# Fitting a nanobody to a helical face of a SiaC family protein

A protein surface that mixes polar and nonpolar groups makes competing demands on a binder. Its hydrocarbon is best shielded from water, while its charges and amides need either water or a replacement partner. The site studied here, on a SiaC family regulatory phosphoprotein domain-containing protein from Crocinitomicaceae, posed this problem across a helix and a neighboring strand.

Target sequence: MSVNIEASIKTPAINMSETDGSISIKGISIPEDPHEFYGPLIQAISEYKTTPAERTALNLHLEYFNTSSTLIIRNLIKELHGIKTKTELVVNWFFESDDEDMKEAGEEFALLFADIKFNVTPVDSFA

Starting nanobody: QVQLQESGGGLVQAGGSLRLSCAGSGRFSDMLLTAWFRQAPGKEREFVSSITKSPKIKVYRDSVKGRFTIARDNAANAVYLQMNSLKPEDTAVYYCAAMGTNFRFDYWGQGTQVTVSS

Backbone model:
């Protein structure tokens, strides 16, 4: 199963491959209804958890996100944390090198999930 | 409370078309996501397609992309699955399911049989 949602002005691109164990969220996250927008991804993760791939990677390239998106992203990571004994889980939080706010946000998430591999990694540009 | 009833299944020749309907009642208008699942004899249930309430987002299992189209009619509290270019491997019982804010599919229909003959 795969999930592919194109980015919009207010919502990130979402790409998930159950076979590859990869989840990508990229762009701006300020959806009008965050539960509705993220519902398909959360559903896909729920199905994935029953028979996860050997390795699982969550890759986040967020340019901006609001408080309601923060709560959902936290819950998303928590759901994946629940299967860390069934899969080799890594979370990659990417931030643009000059974005101190996004760096700090990544570091706060990393502290919250200190018992999983959580990388906070600068890049020049999300492109 | 949400109740779901599927209809529109039947027997069709390979290459044919069917349109499934999922009629929702009760608090169906509160559901965020409605999905079609299918289960063939001796196999596990598998995801087919889903649609959000808005209905801006539609997701398809890879094997049905380009052949199946999901649609939602909020005035009728209904979700539809148009199945074209049907193949024998599409033979299954098709279930409608609905998800609320707890992100679980707590509500399921009874299923409708789809049989595709060669």
């Amino acid at each position: 199963m795969s999930v592919n949602i194109e980015a919009s002005i207010k919502t990130p691109a979402i790409n998930m491959s159950e076979t590859d164990g990869s989840i990508s969220i990229k762009g701006i996250s300020i959806p009008e209804d965050p539960h509705e927008f993220y519902g398909p991804l959360i559903q896909a993760i729920s199905e994935y958890k029953t028979t996860p791939a050997e390795r699982t990677a969550l890759n986040l390239h967020l340019e901006y996100f609001n408080t309601s998106s923060t709560l959902i992203i936290r819950n998303l990571i928590k759901e994946l944390h629940g299967i860390k004994t069934k899969t080799e889980l890594v979370v990659n939080w990417f931030f643009e090198s000059d974005d101190e706010d996004m760096k700090e946000a990544g570091e706060e998430f990393a502290l919250l999930f200190a018992d999983i591999k959580f990388n906070v990694t600068p890049v020049d540009s999300f492109a | 409370q949400v109740q779901l009833q599927e209809s529109g299944g039947g027997l069709v020749q390979a290459g044919g078309s069917l349109r499934l309907s999922c009629a929702g009642s009760g608090r169906f208008s509160d559901m965020l996501l409605t999905a079609w699942f299918r289960q063939a004899p001796g196999k596990e249930r598998e995801f087919v397609s889903s649609i959000t309430k808005s209905p801006k987002i539609k997701v398809y299992r890879d094997s049905v992309k380009g052949r199946f189209t999901i649609a939602r009619d909020n005035a009728a509290n209904a979700v539809y699955l148009q199945m074209n270019s049907l193949k024998p491997e599409d033979t299954a019982v098709y279930y409608c399911a609905a998800m609320g804010t707890n992100f679980r599919f707590d509500y399921w229909g009874q299923g409708t049989q789809v049989t595709v003959s060669s």

Residues are numbered sequentially along each chain, without an antibody numbering scheme. All structures, and all gains or losses in binding, came from computation rather than measurement.

In the starting model, the nanobody's CDR1 and CDR3 loops met the helix between target His35 and Gln43. CDR2 hydrogen-bonded to target Glu36 and reached across to the strand, where framework residues also touched the target's N-terminus. Each round was compared with the current lead, initially this design.

## Round 1: Met99Lys

Swapping CDR3 Met99 for lysine made predicted affinity much lower. Methionine had packed against target Gln43, and the variant could not be placed reliably on the target. Lysine is similarly long and flexible but ends in a charge, which may have been costly to bury here. Met99 stayed.

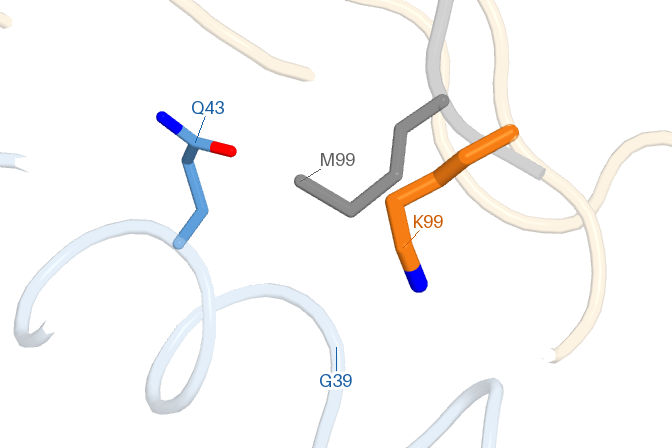
Met99Lys beside target Gly39 and Gln43, with the old side chain gray, the new one orange and target residues blue. Dashes in these pictures mark polar contacts in a single prediction; the text counts only contacts that most of the models share.

## Round 2: Leu33Phe and Val59Pro

Leu33Phe in CDR1 and Val59Pro in CDR2 together gave much lower predicted affinity. Leucine had rested on target Pro40 and valine on target Val3, but no dependable complex emerged afterward. Phenylalanine adds bulk, while proline restricts the backbone and removes its NH donor. Either could have mattered, and neither was kept.

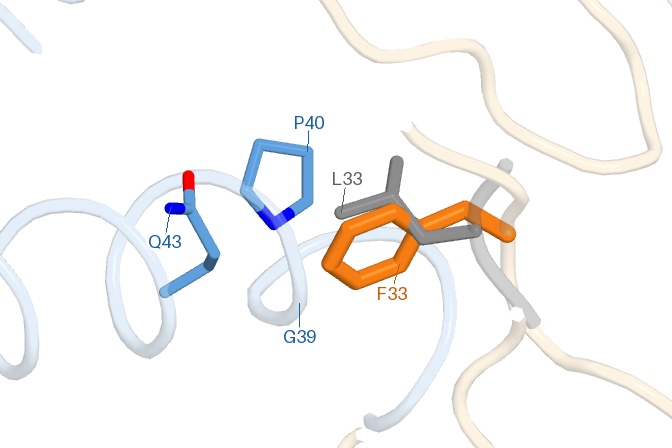
Leu33Phe with target Gly39, Pro40 and Gln43.

## Round 3: Leu33Asn and Ser54Tyr

Predicted affinity was also much lower with Leu33Asn and the CDR2 swap Ser54Tyr. The binding geometry became uncertain. Asparagine brought a polar amide to the position that had covered target Pro40, and a large ring replaced the serine that had hydrogen-bonded to target Glu36. The starting design remained the current lead.

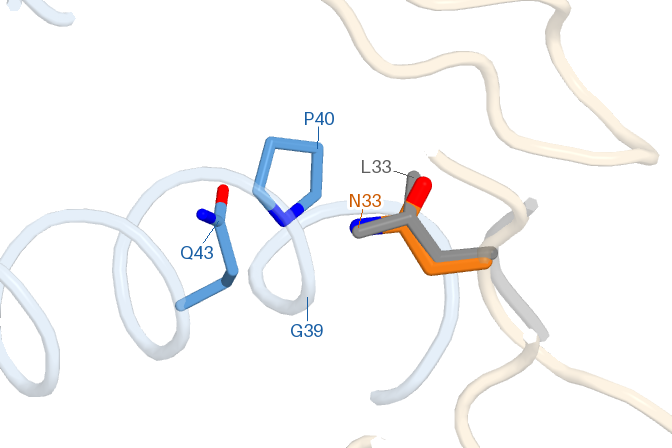
Leu33Asn near target Gly39, Pro40 and Gln43.

## Round 4: Thr101Tyr

Replacing CDR3 Thr101 with tyrosine made predicted affinity much higher. Threonine had only grazed target His35, whereas tyrosine packed against it and hydrogen-bonded to target Asp33. The likely advantage was reach combined with dual chemistry: a broad ring for the histidine and a hydroxyl suited to a carboxylate. This variant became the current lead.

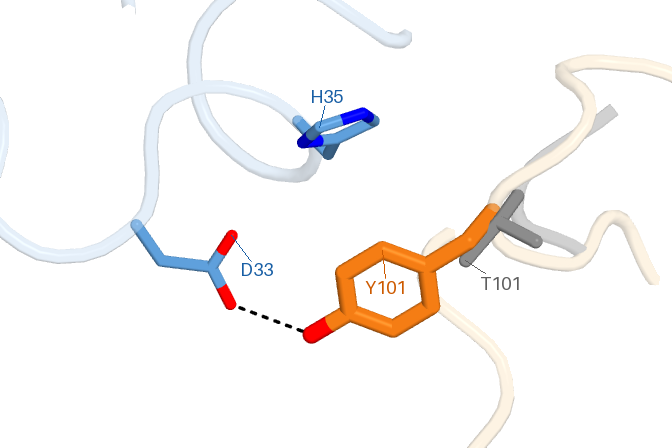
Thr101Tyr with target Asp33 and His35.

## Round 5: Ser54Gly and Val59Thr

The CDR2 pair Ser54Gly and Val59Thr left predicted affinity much lower. Glycine preserved the backbone hydrogen bond to target Glu36 but lost serine's additional one. Valine had packed on target Met1 and Val3, while threonine merely brushed Ser2, Val3, Pro40 and Gln43. Threonine resembles valine in shape, but its hydroxyl may suit this nonpolar patch poorly. The two effects could not be separated, and both swaps were dropped.

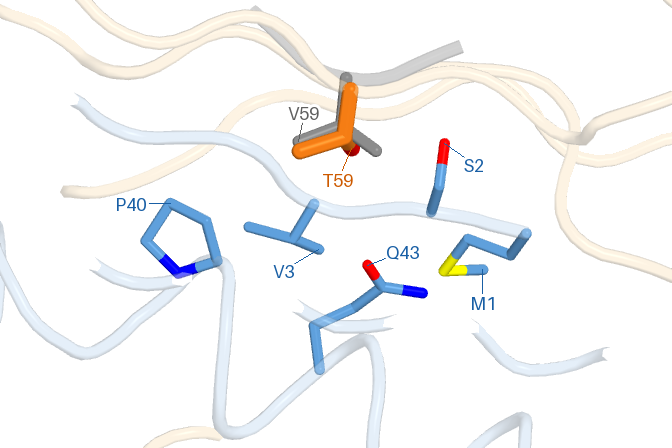
Val59Thr among target Met1, Ser2, Val3, Pro40 and Gln43.

## Round 6: Tyr101Arg and Phe105Pro

With Tyr101Arg and Phe105Pro in CDR3, predicted affinity was much lower. Arginine might seem a natural partner for target Asp33, but it made only a backbone hydrogen bond to His35, giving up tyrosine's interactions. Proline lost phenylalanine's packing on target Gln43.

Elsewhere, binder Leu32 lost its packing on target His35 and Glu36, and binder Ser54 lost a hydrogen bond to Glu36, suggesting a wider shift in fit. The current lead stood.

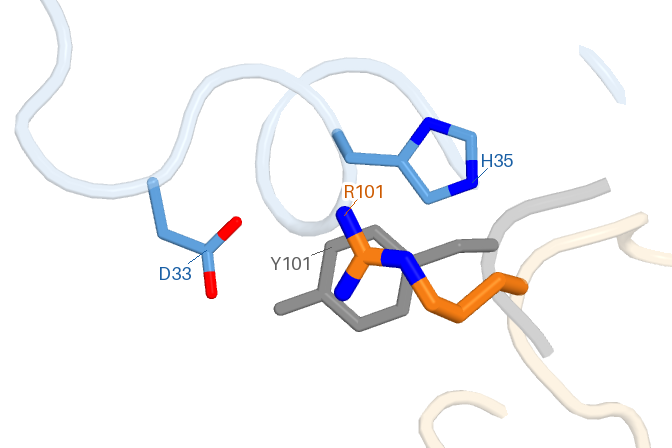
Tyr101Arg beside target Asp33 and His35.

## Round 7: Val59Ala and Phe105Ser

Combining Val59Ala with Phe105Ser resulted in much lower predicted affinity. No convincing bound arrangement was found. Both swaps shortened nonpolar side chains, one facing target Met1 and Val3 and the other Gln43, so they plausibly weakened separate parts of the interface at once. Neither was retained.

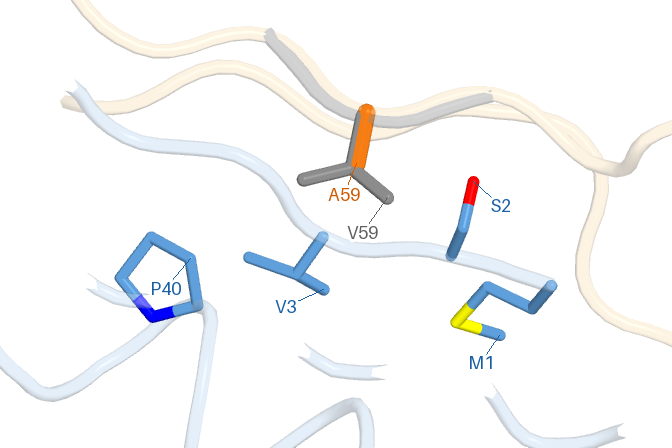
Val59Ala, laid onto the earlier design's pose, with target Met1, Ser2, Val3 and Pro40.

## Round 8: Pro55Gly and Phe105Leu

Predicted affinity was higher after Pro55Gly in CDR2 and Phe105Leu in CDR3. Position 55 had no persistent target contact before or after. Leucine packed on target Gln43 as phenylalanine had, so that contact did not require a ring. The binder's framework Phe37 also gained packing on target Glu47.

A freer CDR2 or a smaller residue at 105 may have let the nanobody settle differently, but the contacts did not reveal which helped. Both swaps entered the current lead.

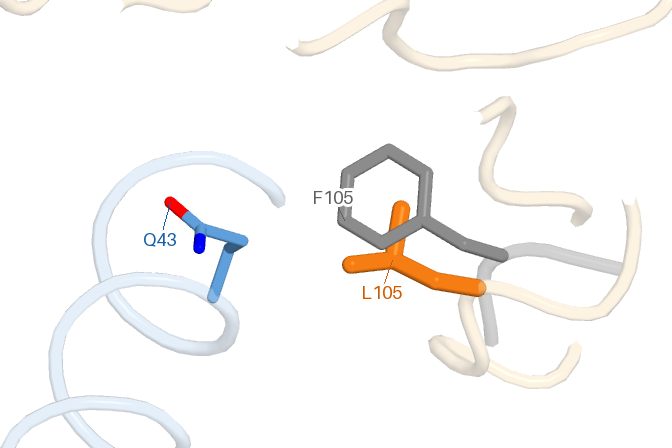
Phe105Leu next to target Gln43.

## Round 9: Met99Leu

Met99Leu on its own gave lower predicted affinity. Leucine packed on target Gly39 in place of Gln43, and binder Leu33 also gained contact with Gly39. These additions apparently did not make up for leaving Gln43. Together with the lysine result, this suggested a preference for a long, unbranched, uncharged side chain. Methionine was kept.

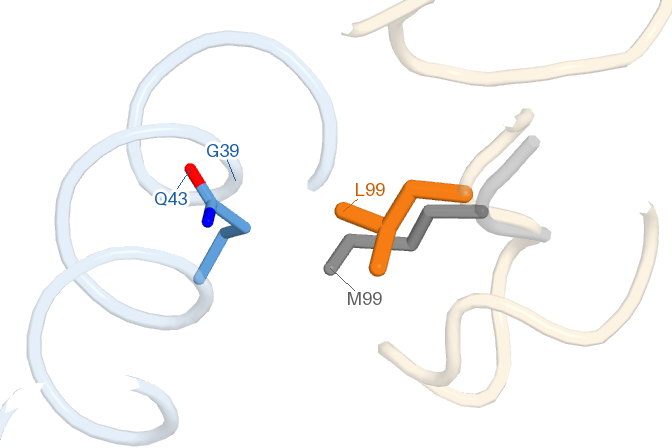
Met99Leu with target Gly39 and Gln43.

## Round 10: Leu32Tyr and Ser54Asn

Leu32Tyr in CDR1, paired with Ser54Asn, produced lower predicted affinity. Tyrosine kept leucine's packing on target His35 and Glu36 and extended it to Asp33. Asparagine preserved the hydrogen bonding to Glu36 and added packing, while binder Tyr101 gained a backbone hydrogen bond to target His35. The contacts did not explain the loss, a reminder that more contact need not mean a better fit. The pair was set aside.

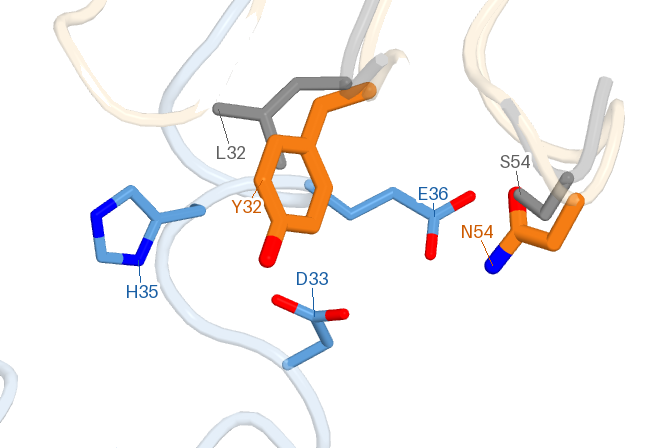
Leu32Tyr and Ser54Asn near target Asp33, His35 and Glu36.

## Round 11: Ser50His and Phe103Ser

Ser50His in CDR2 and Phe103Ser in CDR3 made predicted affinity much lower. Ser50 had lacked a lasting target contact, but Phe103 had packed against target His35, Gly39, Ile42 and Ile72. Glycine has no side chain, so it leaves room for a ring to lie against a helix. Losing that ring could explain why the variant had no well-defined binding mode, although histidine may have contributed. The current lead was unchanged.

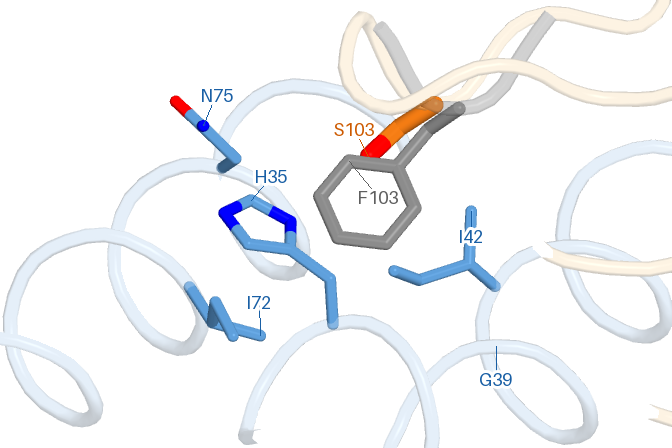
Phe103Ser with target His35, Gly39, Ile42, Ile72 and Asn75.

## Round 12: Ser50Met and Ser54Asp

Ser50Met together with Ser54Asp yielded higher predicted affinity. Methionine reached target Pro40 and Gln43, plausibly filling space that serine had left open. Aspartate kept the backbone hydrogen bond to target Glu36 and packed against it, but traded serine's other hydrogen bond for a close approach of negative charges.

Binder Leu33 and Met99 also gained packing on target Gly39, as did binder Lys53 on Glu36. Both swaps were carried into the current lead.

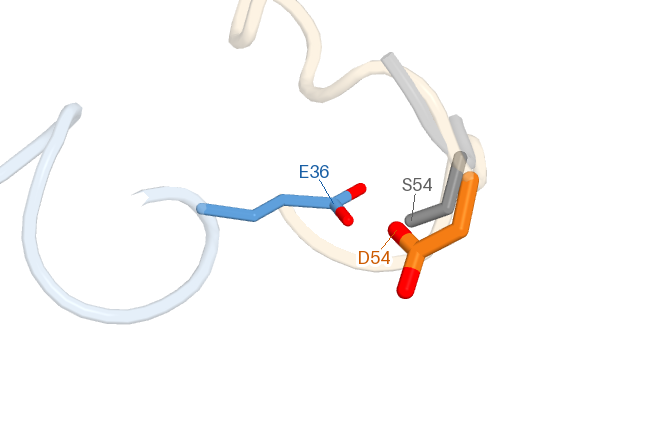
Ser54Asp beside target Glu36.

## Round 13: Leu33Phe

Tested alone, Leu33Phe gave much lower predicted affinity. Phenylalanine kept leucine's contacts with target Gly39 and Pro40 and added Gln43, but binder Met99 lost its packing on Gly39. The larger ring probably crowded an already well-filled space and disturbed its neighbor. Leu33 stayed.

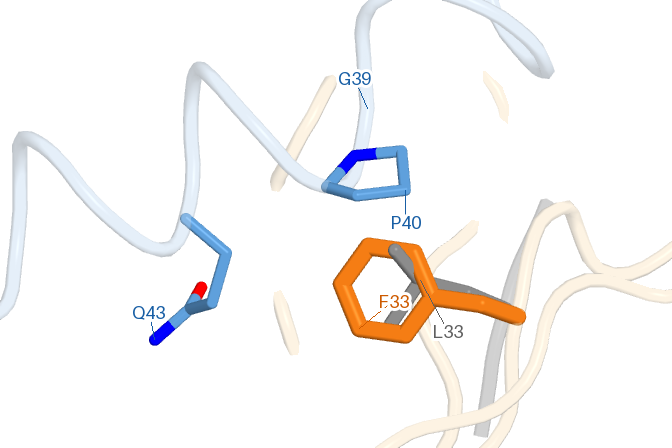
Leu33Phe against target Gly39, Pro40 and Gln43.

## Round 14: Leu33Trp and Phe103Tyr

Predicted affinity was much lower for Leu33Trp with Phe103Tyr. The complex could not be modelled with confidence. Tryptophan would be expected to worsen the crowding inferred over target Gly39 and Pro40, and tyrosine added a hydroxyl to a ring that had packed on target Ile42 and Ile72. Tyrosine's own effect remained unknown, and both swaps were discarded.

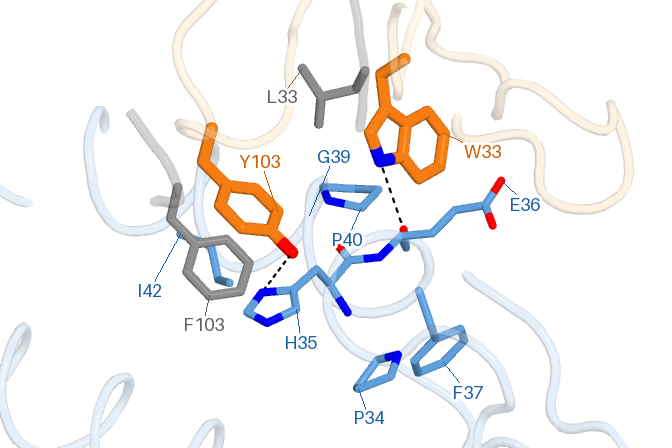
Phe103Tyr and Leu33Trp along the target stretch from Pro34 to Ile42.

## Round 15: Asp54Ser

Reverting Asp54 to serine left predicted affinity about the same. Serine restored its additional hydrogen bond to target Glu36 and removed the like-charge pairing. Meanwhile, binder Lys53 lost its backbone hydrogen bond to Glu36 and formed a salt bridge with target Asp33, so the changes may have offset each other.

Because this variant still carried Met50, it pointed to methionine as the source of the gain in round 12. The current lead kept Asp54.

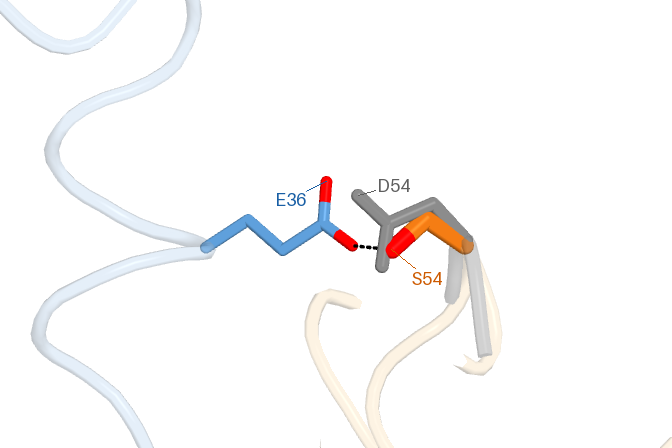
Asp54Ser with target Glu36.

## Round 16: Asp54Asn and Leu105Ile

Asp54Asn and Leu105Ile together left predicted affinity essentially unchanged. Asparagine retained the backbone hydrogen bond and packing at target Glu36, with another hydrogen bond replacing the charge repulsion. Isoleucine packed on target Gln43 as leucine had. Both positions appeared to tolerate close substitutes, and the current lead remained in place.

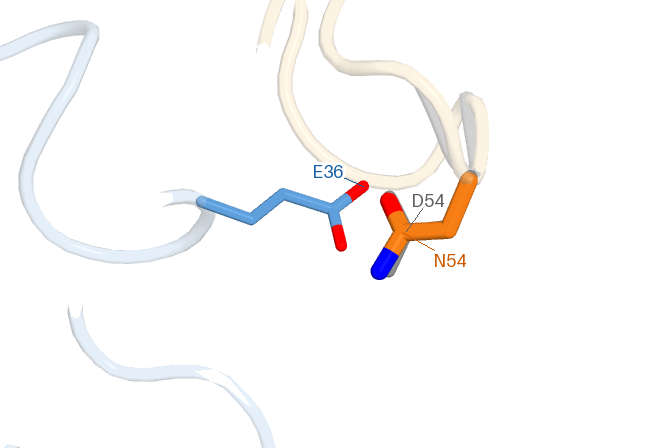
Asp54Asn next to target Glu36.

## Round 17: Leu32Met and Thr52Tyr

Leu32Met and the CDR2 swap Thr52Tyr led to much lower predicted affinity. Leucine had packed on target His35 and Glu36, and threonine on Glu36 and Pro40, but the variant's placement was unreliable. Tyrosine may have been too large for threonine's space against the helix, though methionine could not be cleared. Neither swap was adopted.

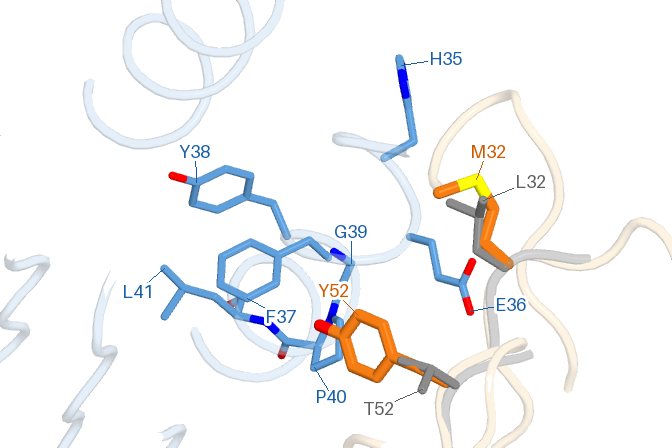
Thr52Tyr and Leu32Met, laid onto the earlier design's pose, beside target His35 through Leu41.

## The resulting design

The best design came from round 12 and carried Ser50Met, Ser54Asp, Pro55Gly, Thr101Tyr and Phe105Leu. Its predicted affinity was much higher than that of the start, and its interface was modelled with confidence.

Final sequence: QVQLQESGGGLVQAGGSLRLSCAGSGRFSDMLLTAWFRQAPGKEREFVSMITKDGKIKVYRDSVKGRFTIARDNAANAVYLQMNSLKPEDTAVYYCAAMGYNFRLDYWGQGTQVTVSS

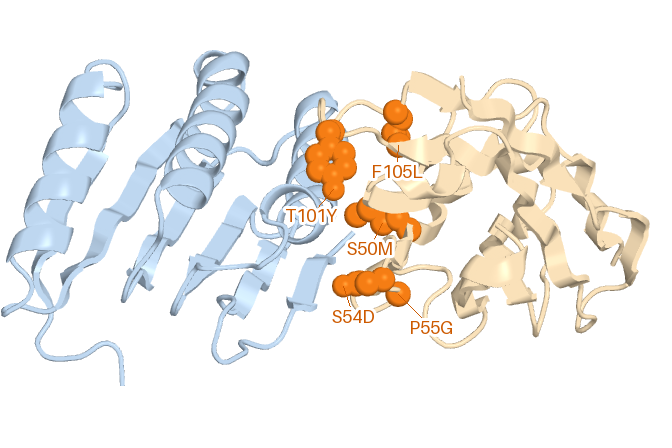
The whole final complex, with the target pale blue, the binder pale orange and side chains that differ from the start as orange spheres.

## What this target wants from a binder

The predictions favored closely fitted, nonpolar coverage of target Gly39, Pro40 and Gln43, supplied by binder Leu33, Met50 and Met99. Near target Asp33 and His35 they favored tyrosine at binder position 101, offering both a ring and a hydrogen bond. The single swaps at 33, 99 and 101 provided the clearest evidence.

Paired swaps gave less certain support for keeping binder Phe103 against target Ile42 and Ile72, Val59 against Met1 and Val3, and Leu32 and compact Thr52 beside Glu36. Binder position 54 kept its backbone hydrogen bond to Glu36 with serine, aspartate or asparagine, and position 105 accepted leucine or isoleucine against Gln43. Binder Ile57, packed on target Ile5, Phe37 and Pro40, was never varied, nor were the framework contacts.

The predictions disfavored an aromatic ring at binder position 33, and lysine or leucine at 99. They also cautioned against proline or small, polar replacements for the nonpolar residues at 59, 103 and 105, although these were tried only in pairs. Added bulk was favored at 50 and 101, where short side chains had left the target mostly untouched, and was disfavored at 33, where leucine already fitted.